# Designing a Minibinder Against a Desulfobacteraceae Response Regulatory Domain-Containing Protein

Target sequence: MCRSFLVVDDSKSMRSAIKRTILRAGFDDLKIFEAKDGKEALCLIESTPIDLIITDYNMPEMDGFEFITILKGKRDYKDIPVLLMTGEINEDKLEKFKNIGVNVHIKKDIKPEEIKPILSFTLNKFE

Starting binder sequence: SSLEEEYRRYMEAMERQKKIVDILYPIMKKRIRSQPISEEEKEEALRELEGRYERFHRYVARLKRKKREEYEREKRRQ

The two are predicted to dock like this:
Amino acid sequence: MCRSFLVVDDSKSMRSAIKRTILRAGFDDLKIFEAKDGKEALCLIESTPIDLIITDYNMPEMDGFEFITILKGKRDYKDIPVLLMTGEINEDKLEKFKNIGVNVHIKKDIKPEEIKPILSFTLNKFE
Amino acid sequence: SSLEEEYRRYMEAMERQKKIVDILYPIMKKRIRSQPISEEEKEEALRELEGRYERFHRYVARLKRKKREEYEREKRRQ
């Protein structure tokens, strides 16, 4: 079964970099959707099944915290796994996300070999 | 040495990934329980996920062993 991820970040170059990292980790059959902000992300989630969300928190219009807060309030989507992308550790922001049930973060510069175990688990693809 | 430092960074990264999956596993169980599917289908999906979680831990152990063997081989060349 084809799995679908959603990458949410206002930077097209960052979205492309994460997609390339996923591809280099060996997941070339994964469908990766993109959104430039939380509003676009919510619209896409309502029309497309999403199995994992990878999101930044600094975005225009609707930032990542507002986006996930709204998502967590929707019965059909509140349990979609969320990975927070961070460029630098900000304990105050991480604590805010922890309080709404997001306890997982990855670095924006994560390497293919580092993300591969998470993706293998999520996609049930152990090679 | 830089060889030892690279090895340590790899092992630390693997531990971080294990911690992430340990957090994701209960979230994914909760998602299955909230699906509009039969109880029998939920039980099957939960069993599959539990098996996947066990395979993940075996997979990570295999990756760490492979890296350790590579490290020992490269260290002998120095």
């Amino acid at each position: 079964m084809c799995r679908s991820f959603l990458v949410v970040d206002d930077s097209k170059s960052m979205r492309s970099a994460i997609k390339r990292t996923i591809l280099r980790a060996g997941f070339d059959d994964l469908k990766i959707f993109e959104a430039k902000d939380g509003k676009e992300a919510l619209c896409l989630i309502e029309s497309t099944p999403i199995d994992l969300i990878i999101t930044d928190y600094n975005m225009p219009e609707m930032d990542g915290f507002e986006f996930i807060t709204i998502l967590k309030g929707k019965r059909d989507y509140k349990d979609i796994p969320v990975l927070l992308m961070t460029g630098e550790i900000n304990e105050d922001k991480l604590e805010k996300f922890k309080n709404i049930g997001v306890n997982v973060h990855i670095k924006k510069d994560i390497k293919p070999e580092e993300i591969k175990p998470i993706l293998s688990f999520t996609l049930n693809k152990f090679e | 040495s830089s060889l030892e430092e690279e090895y340590r960074r790899y092992m630390e990264a693997m531990e971080r990934q294990k911690k992430i999956v340990d957090i994701l596993y209960p979230i994914m169980k909760k998602r299955i329980r909230s699906q509009p599917i039969s109880e029998e289908e939920k039980e099957e999906a939960l069993r599959e996920l539990e098996g996947r979680y066990e395979r993940f831990h075996r997979y990570v152990a295999r990756l760490k062993r492979k890296k350790r063997e590579e490290y020992e081989r490269e260290k002998r060349r120095q």

All structures and outcomes here are computed predictions, not experimental measurements.

## 1. M14->R and R31->S

The first parent, meaning the best design so far, is the starting binder. In its first helix, M14 rests on target P117, while R31 forms a salt bridge with target D51, hydrogen-bonds to the I50 backbone and lies against D79 and I80.

Modelling places the candidate with M14->R and R31->S level with the parent, which is retained. R14 finds no lasting partner, and S31 touches only target D79. New contacts elsewhere, including a salt bridge from binder R16 to target E114, may offset these losses.

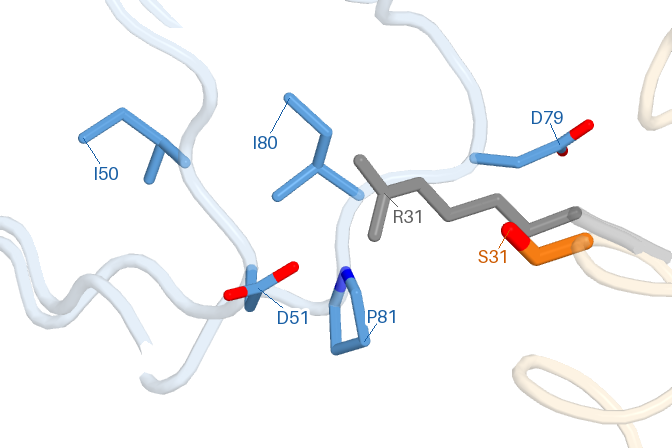
R31->S beside target I50, D51, D79, I80 and P81, with the old side chain gray, the new one orange and target residues blue. Throughout, dashed lines are the polar contacts of just the one model drawn; the text counts only contacts that most of the models share.

## 2. K30->M

Binder K30 lies against target D79 and near the like charge of K78. K30->M removes its charge.

It seems from the prediction that this variant binds about as strongly as the parent, so K30 stays. M30 only grazes target D79. Relief from repulsion by K78 may be balanced by lost attraction to D79.

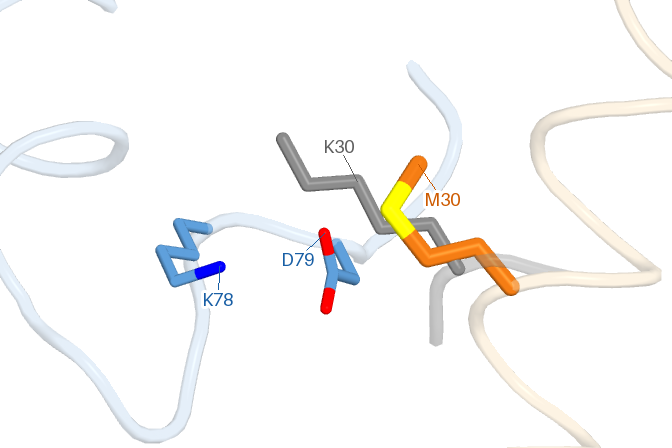
K30->M with target K78 and D79.

## 3. I27->N

Binder I27, in the first helix, makes a nonpolar contact with target P81.

If I27->N were made, binding would be expected to improve, and this candidate becomes the parent. N27 has no persistent contact, so the local chemistry does not explain the gain. Farther along the helix, binder R9 gains a salt bridge to target E114, Y10 meets target E113, and Q17 hydrogen-bonds to the target I118 backbone. The helix may be settling more favorably.

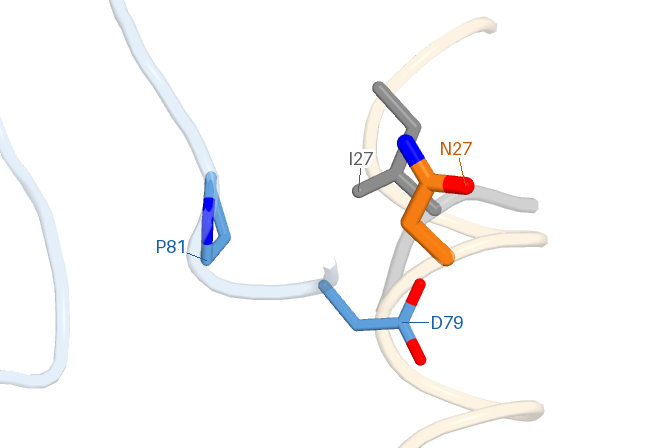
I27->N with target D79 and P81.

## 4. R16->Q

Binder R16 has no stable contact with the target in this parent. R16->Q replaces it with a shorter, neutral side chain.

Relative to the parent, the substitution is predicted to favor complex formation greatly, and it is carried forward. Q16 only brushes target H105, while binder V21 and Y25 lose contact with target I118 and F121, respectively. These contacts hardly explain so large a gain. One possibility is that arginine's positive charge is unwelcome near target K107.

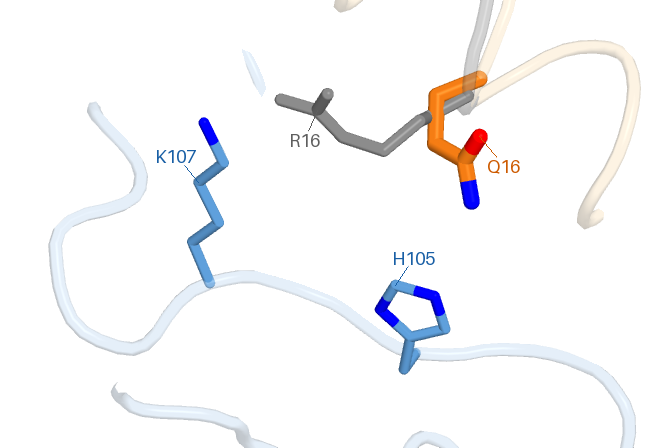
R16->Q with target H105 and K107.

## 5. E12->R

Binder E12 sits in the first helix without a regular target partner. E12->R reverses its charge.

The expectation is that this leaves binding essentially unchanged, and the parent stands. R12 also stays clear of the target, which probably explains why either charge is tolerated.

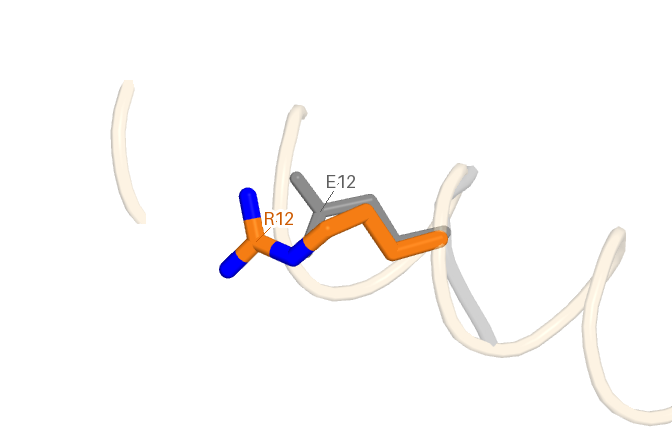
E12->R, with no target residue near enough to be drawn.

## 6. F56->L

Binder F56, in the second helix, nestles against target P117, F121 and F126.

The binder with F56->L is predicted to underperform the parent, so F56 remains. L56 touches the same residues, and binder V60 now reaches target P117. The smaller aliphatic side chain probably fills this ring-lined patch less well than phenylalanine. Keeping the same neighbors does not guarantee the same quality of packing.

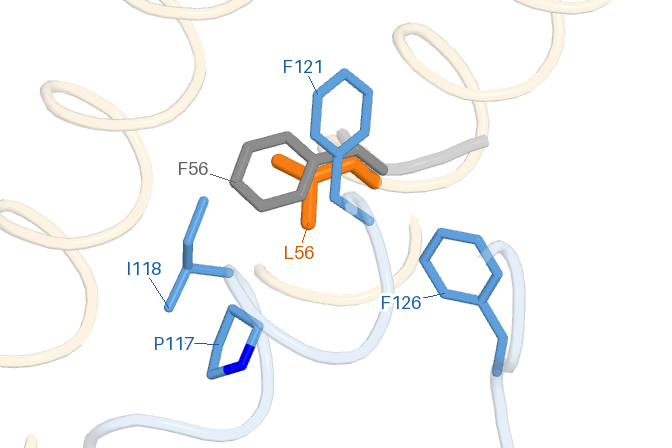
F56->L with target P117, I118, F121 and F126.

## 7. Q17->K

Binder Q17 hydrogen-bonds to the backbone of target E114 and I118 and fits against I115, P117 and I118.

Computation places Q17->K far below the parent, and it is dropped. The candidate has no reliably predicted binding arrangement, so its contacts cannot be described. A long, charged side chain may be hard to accommodate so close to the target's backbone and nonpolar groups.

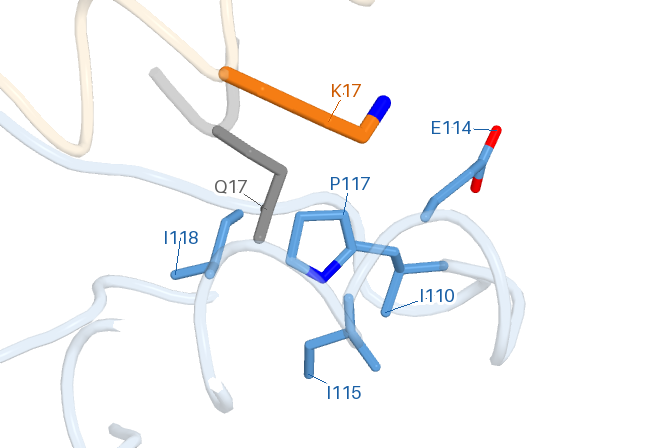
Q17->K with target I110, E114, I115, P117 and I118.

## 8. Q17->I

Q17->I replaces the same glutamine, with its hydrogen bonds to target E114 and I118, by a branched hydrocarbon.

This variant appears in the model to bind less strongly than the parent, which keeps Q17. I17 contacts target E114, P117 and I118 without hydrogen bonding, and binder M14 loses touch with E114. Isoleucine may crowd the target backbone while offering its polar groups no partner.

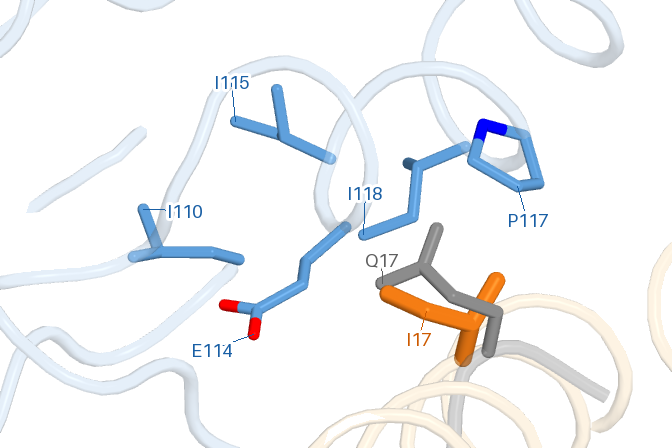
Q17->I with target I110, E114, I115, P117 and I118.

## 9. R9->M

Binder R9 forms salt bridges with target D109 and E114 and a hydrogen bond to the D109 backbone, although it lies near the positive K111.

If R9->M were made, binding would be severely compromised according to the prediction, so R9 is kept. M9 makes no sustained contact, and binder M14 leaves target E114, though binder V21 and L24 gain contact with target I118. A nonpolar side chain seems poorly suited to this highly charged part of the target.

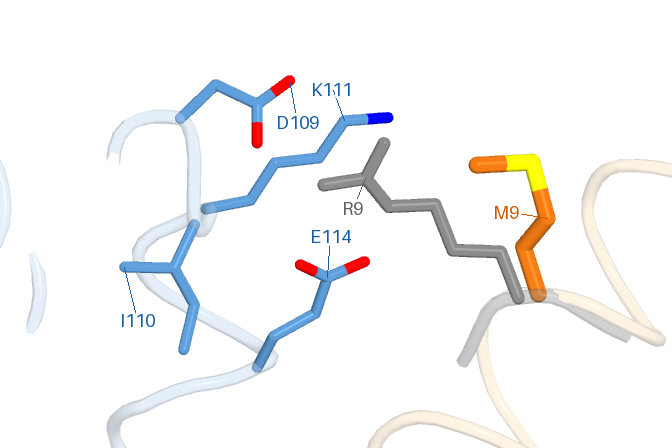
R9->M with target D109, I110, K111 and E114.

## 10. Q17->S and L24->F

Binder Q17 hydrogen-bonds to the backbone of target E114 and I118, while binder L24 touches target P81.

Relative to the parent, Q17->S with L24->F is computed to favor complex formation, and both are adopted. S17 retains only a contact with target I118, whereas F24 spreads across target L52, P81, V82 and L83. Binder Y25 and K30 also pick up target F121 and D79, respectively. The ring may fill a hydrophobic patch while the small serine avoids crowding, but their contributions cannot be separated. Glutamine's hydrogen bonds are evidently dispensable in this combination.

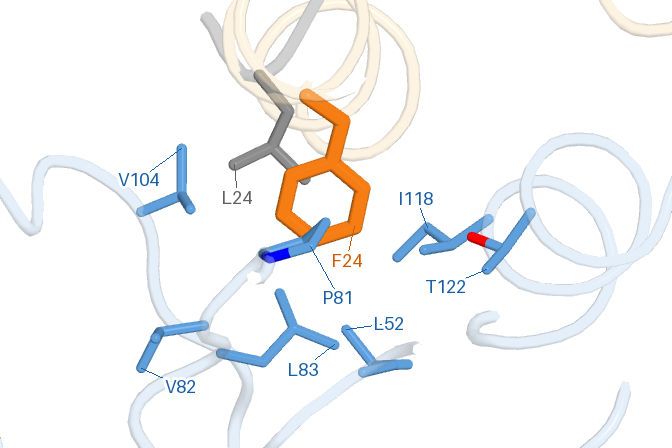
L24->F with target L52, P81, V82, L83, V104, I118 and T122.

## 11. V21->W and Y59->L

Binder V21 leans on target F121 from the first helix, and Y59 covers target P117 and F126 from the second.

The prediction is that V21->W with Y59->L weakens binding sharply, so neither is kept. W21 still meets target F121, but L59 retains only F126. The binder shifts on the target, with its I20 and I23 losing target V104 and its F24 losing target L52. Tryptophan's bulk, the missing ring at position 59, or both could be responsible.

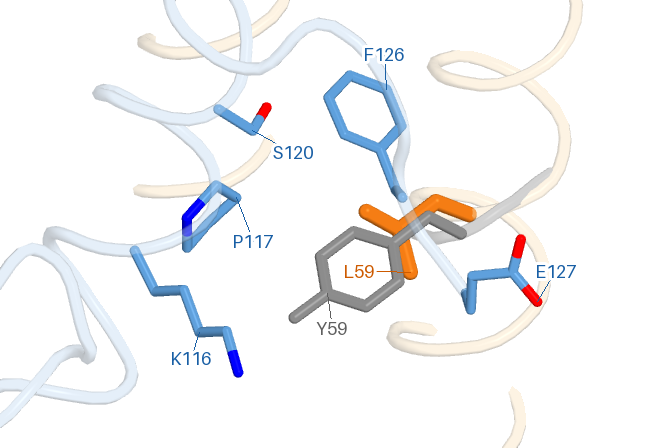
Y59->L with target K116, P117, S120, F126 and E127.

## 12. K19->E and Y59->F

Binder K19 makes only glancing contact with target V104, while Y59 lies on target P117 and F126.

The binder with K19->E and Y59->F is predicted to match the parent, which stays in place. E19 has no consistent partner. F59 keeps target F126 and trades P117 for S120, while binder S17 gains contact with P117. Unless the substitutions cancel, neither the tyrosine hydroxyl nor the positive charge at position 19 matters much.

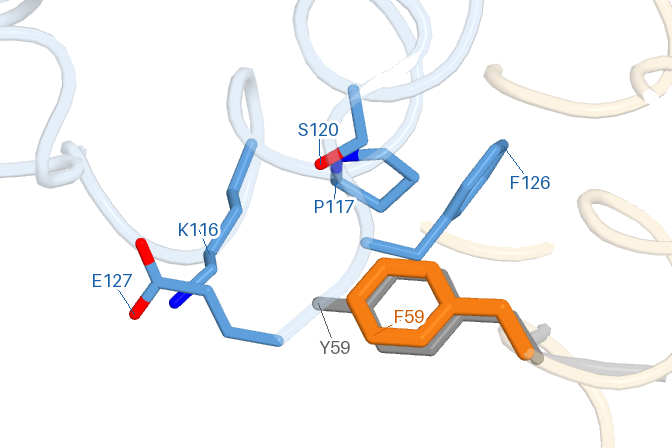
Y59->F with target K116, P117, S120, F126 and E127.

## 13. R9->Q

In the current parent, binder R9 pairs with target D109 and E114 and hydrogen-bonds to the D109 backbone, with positive K107 and K111 nearby.

Modelling ranks R9->Q level with the parent, and R9 stays. Q9 just skims target K111 and E114. The salt bridges are therefore not essential here, perhaps because repulsion disappears along with them. The contrast with methionine suggests that polarity matters more than charge, although that candidate had a different parent.

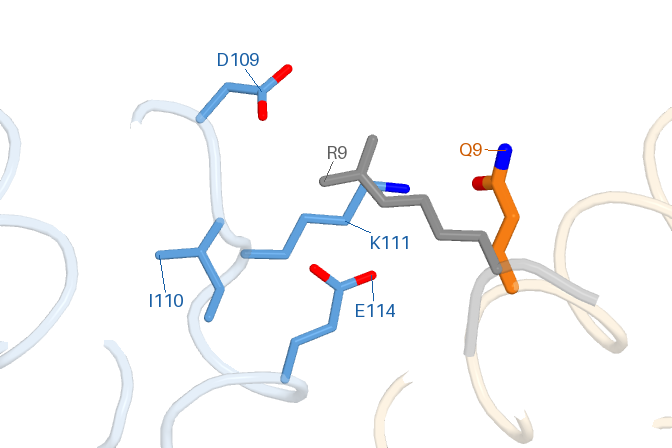
R9->Q with target D109, I110, K111 and E114.

## 14. R52->Q

Binder R52, in the second helix, hydrogen-bonds to the backbone of target F121 and T122 and lies along F121, N124 and F126, near the like charge of R3.

The R52->Q variant seems, by computation, to bind about as strongly as the parent and is not adopted. Q52 keeps the hydrogen bond to target F121 and contacts F121 and N124, while binder E48 loses its hydrogen bond to N124. The surviving backbone bond and reduced repulsion may compensate for the losses.

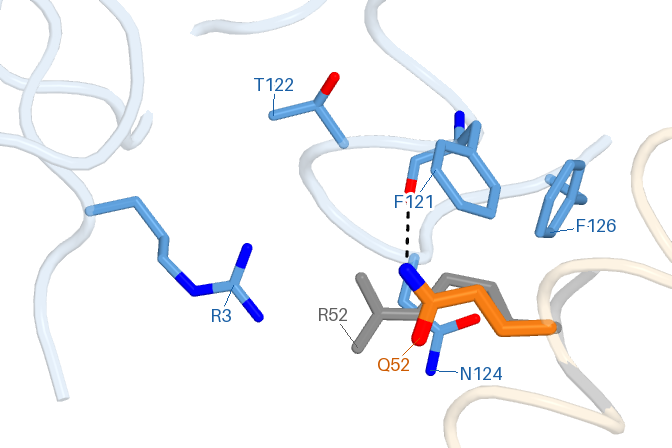
R52->Q with target R3, F121, T122, N124 and F126.

## 15. R52->L and F56->M

Binder R52 bonds to the backbone of target F121 and T122, and F56, one turn away, sits against target P117, F121 and F126.

If R52->L and F56->M were made together, predicted binding would be badly compromised, so both are discarded. Each new side chain packs against the same residues as its predecessor, but leucine cannot supply the hydrogen bonds, and binder E48 again loses its bond to target N124. Losing both the polar anchor and the ring plausibly explains the drop, though the share of each is unknown.

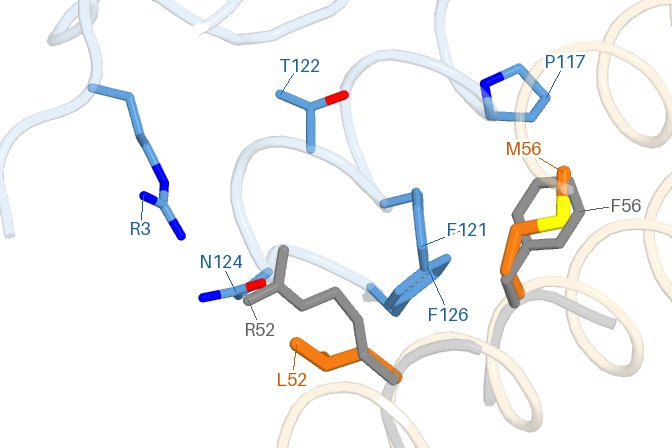
R52->L and F56->M with target R3, P117, F121, T122, N124 and F126.

## 16. E12->R, I23->V, K30->R and Q35->R

Binder I23 contacts target N103 and V104, and K30 contacts target D79. Neither binder E12 nor Q35, in the loop between the helices, regularly touches the target.

Relative to the parent, E12->R, I23->V, K30->R and Q35->R together are predicted to favor complex formation, and all are carried forward. R30 forms a salt bridge with target D79 despite nearby K78. V23 keeps only target V104, binder F24 loses target V82, and R12 and R35 remain unengaged. The salt bridge is a plausible contributor, but no substitution can be credited alone. E12->R by itself made little difference in an earlier parent.

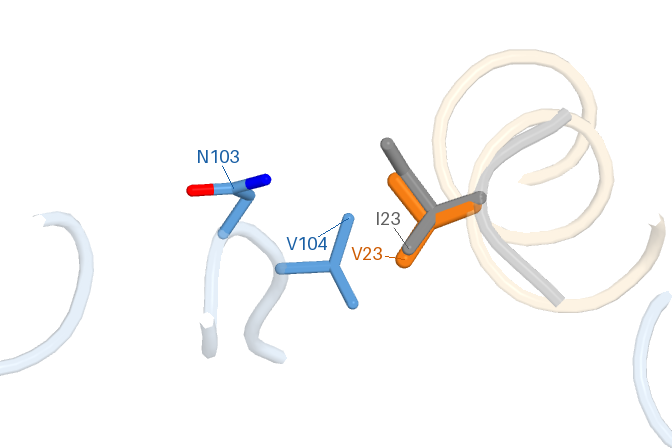
I23->V with target N103 and V104.

## 17. S17->I

Binder S17 touches target I118. S17->I puts a larger, nonpolar side chain in its place.

The expectation is that this weakens binding, so serine remains. I17 contacts target P117 as well as I118, and binder I20 and F24 gain target I106 and V82, respectively, but binder R9 no longer packs against target E114. Isoleucine has now fared worse than both glutamine and serine, suggesting that branched, nonpolar bulk fits poorly here even when it adds contacts.

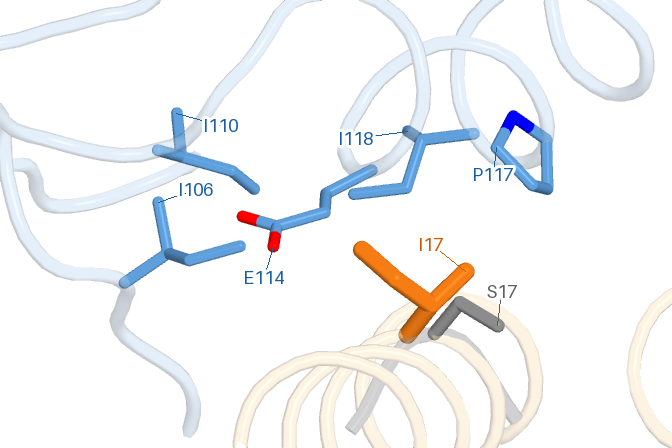
S17->I with target I106, I110, E114, P117 and I118.

## The final design

The best design is candidate 16, which carries E12->R, R16->Q, Q17->S, I23->V, L24->F, I27->N, K30->R and Q35->R. It is predicted to bind far better than the starting binder, with a confidently modelled interface.

Final binder sequence: SSLEEEYRRYMRAMEQSKKIVDVFYPNMKRRIRSRPISEEEKEEALRELEGRYERFHRYVARLKRKKREEYEREKRRQ

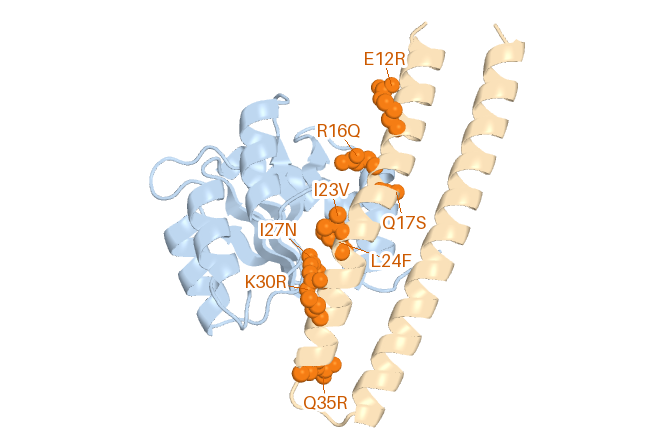
The final complex, with the target pale blue, the binder pale orange and side chains that differ from the start shown as orange spheres.

## What this target wants from a binder

The predictions favor broad hydrophobic coverage by both helices. Binder I20, V23 and F24 cover the patch formed by target L52, P81, L83, V104 and I118. Binder V21, Y25, M28, L49 and Y53 surround target F121, while F56 and Y59 engage target P117 and F126. Phenylalanine is preferred to leucine at position 56, and either tyrosine or phenylalanine appears acceptable at 59.

Polar residues are favored around this core. Binder position 9 takes arginine or glutamine near target D109 and E114, and position 52 takes either to bond with the target F121 backbone. Neutral Q16, which hydrogen-bonds to the target H105 backbone in the final model, and N27 are each preferred to the original residue. Position 17 accommodates glutamine, or serine alongside F24. R30 pairs with target D79, though its individual benefit is unproven.

The predictions argue against methionine at binder position 9, arginine at 16, lysine or isoleucine at 17, and leucine at 56. They also strongly disfavor V21->W with Y59->L, and R52->L with F56->M.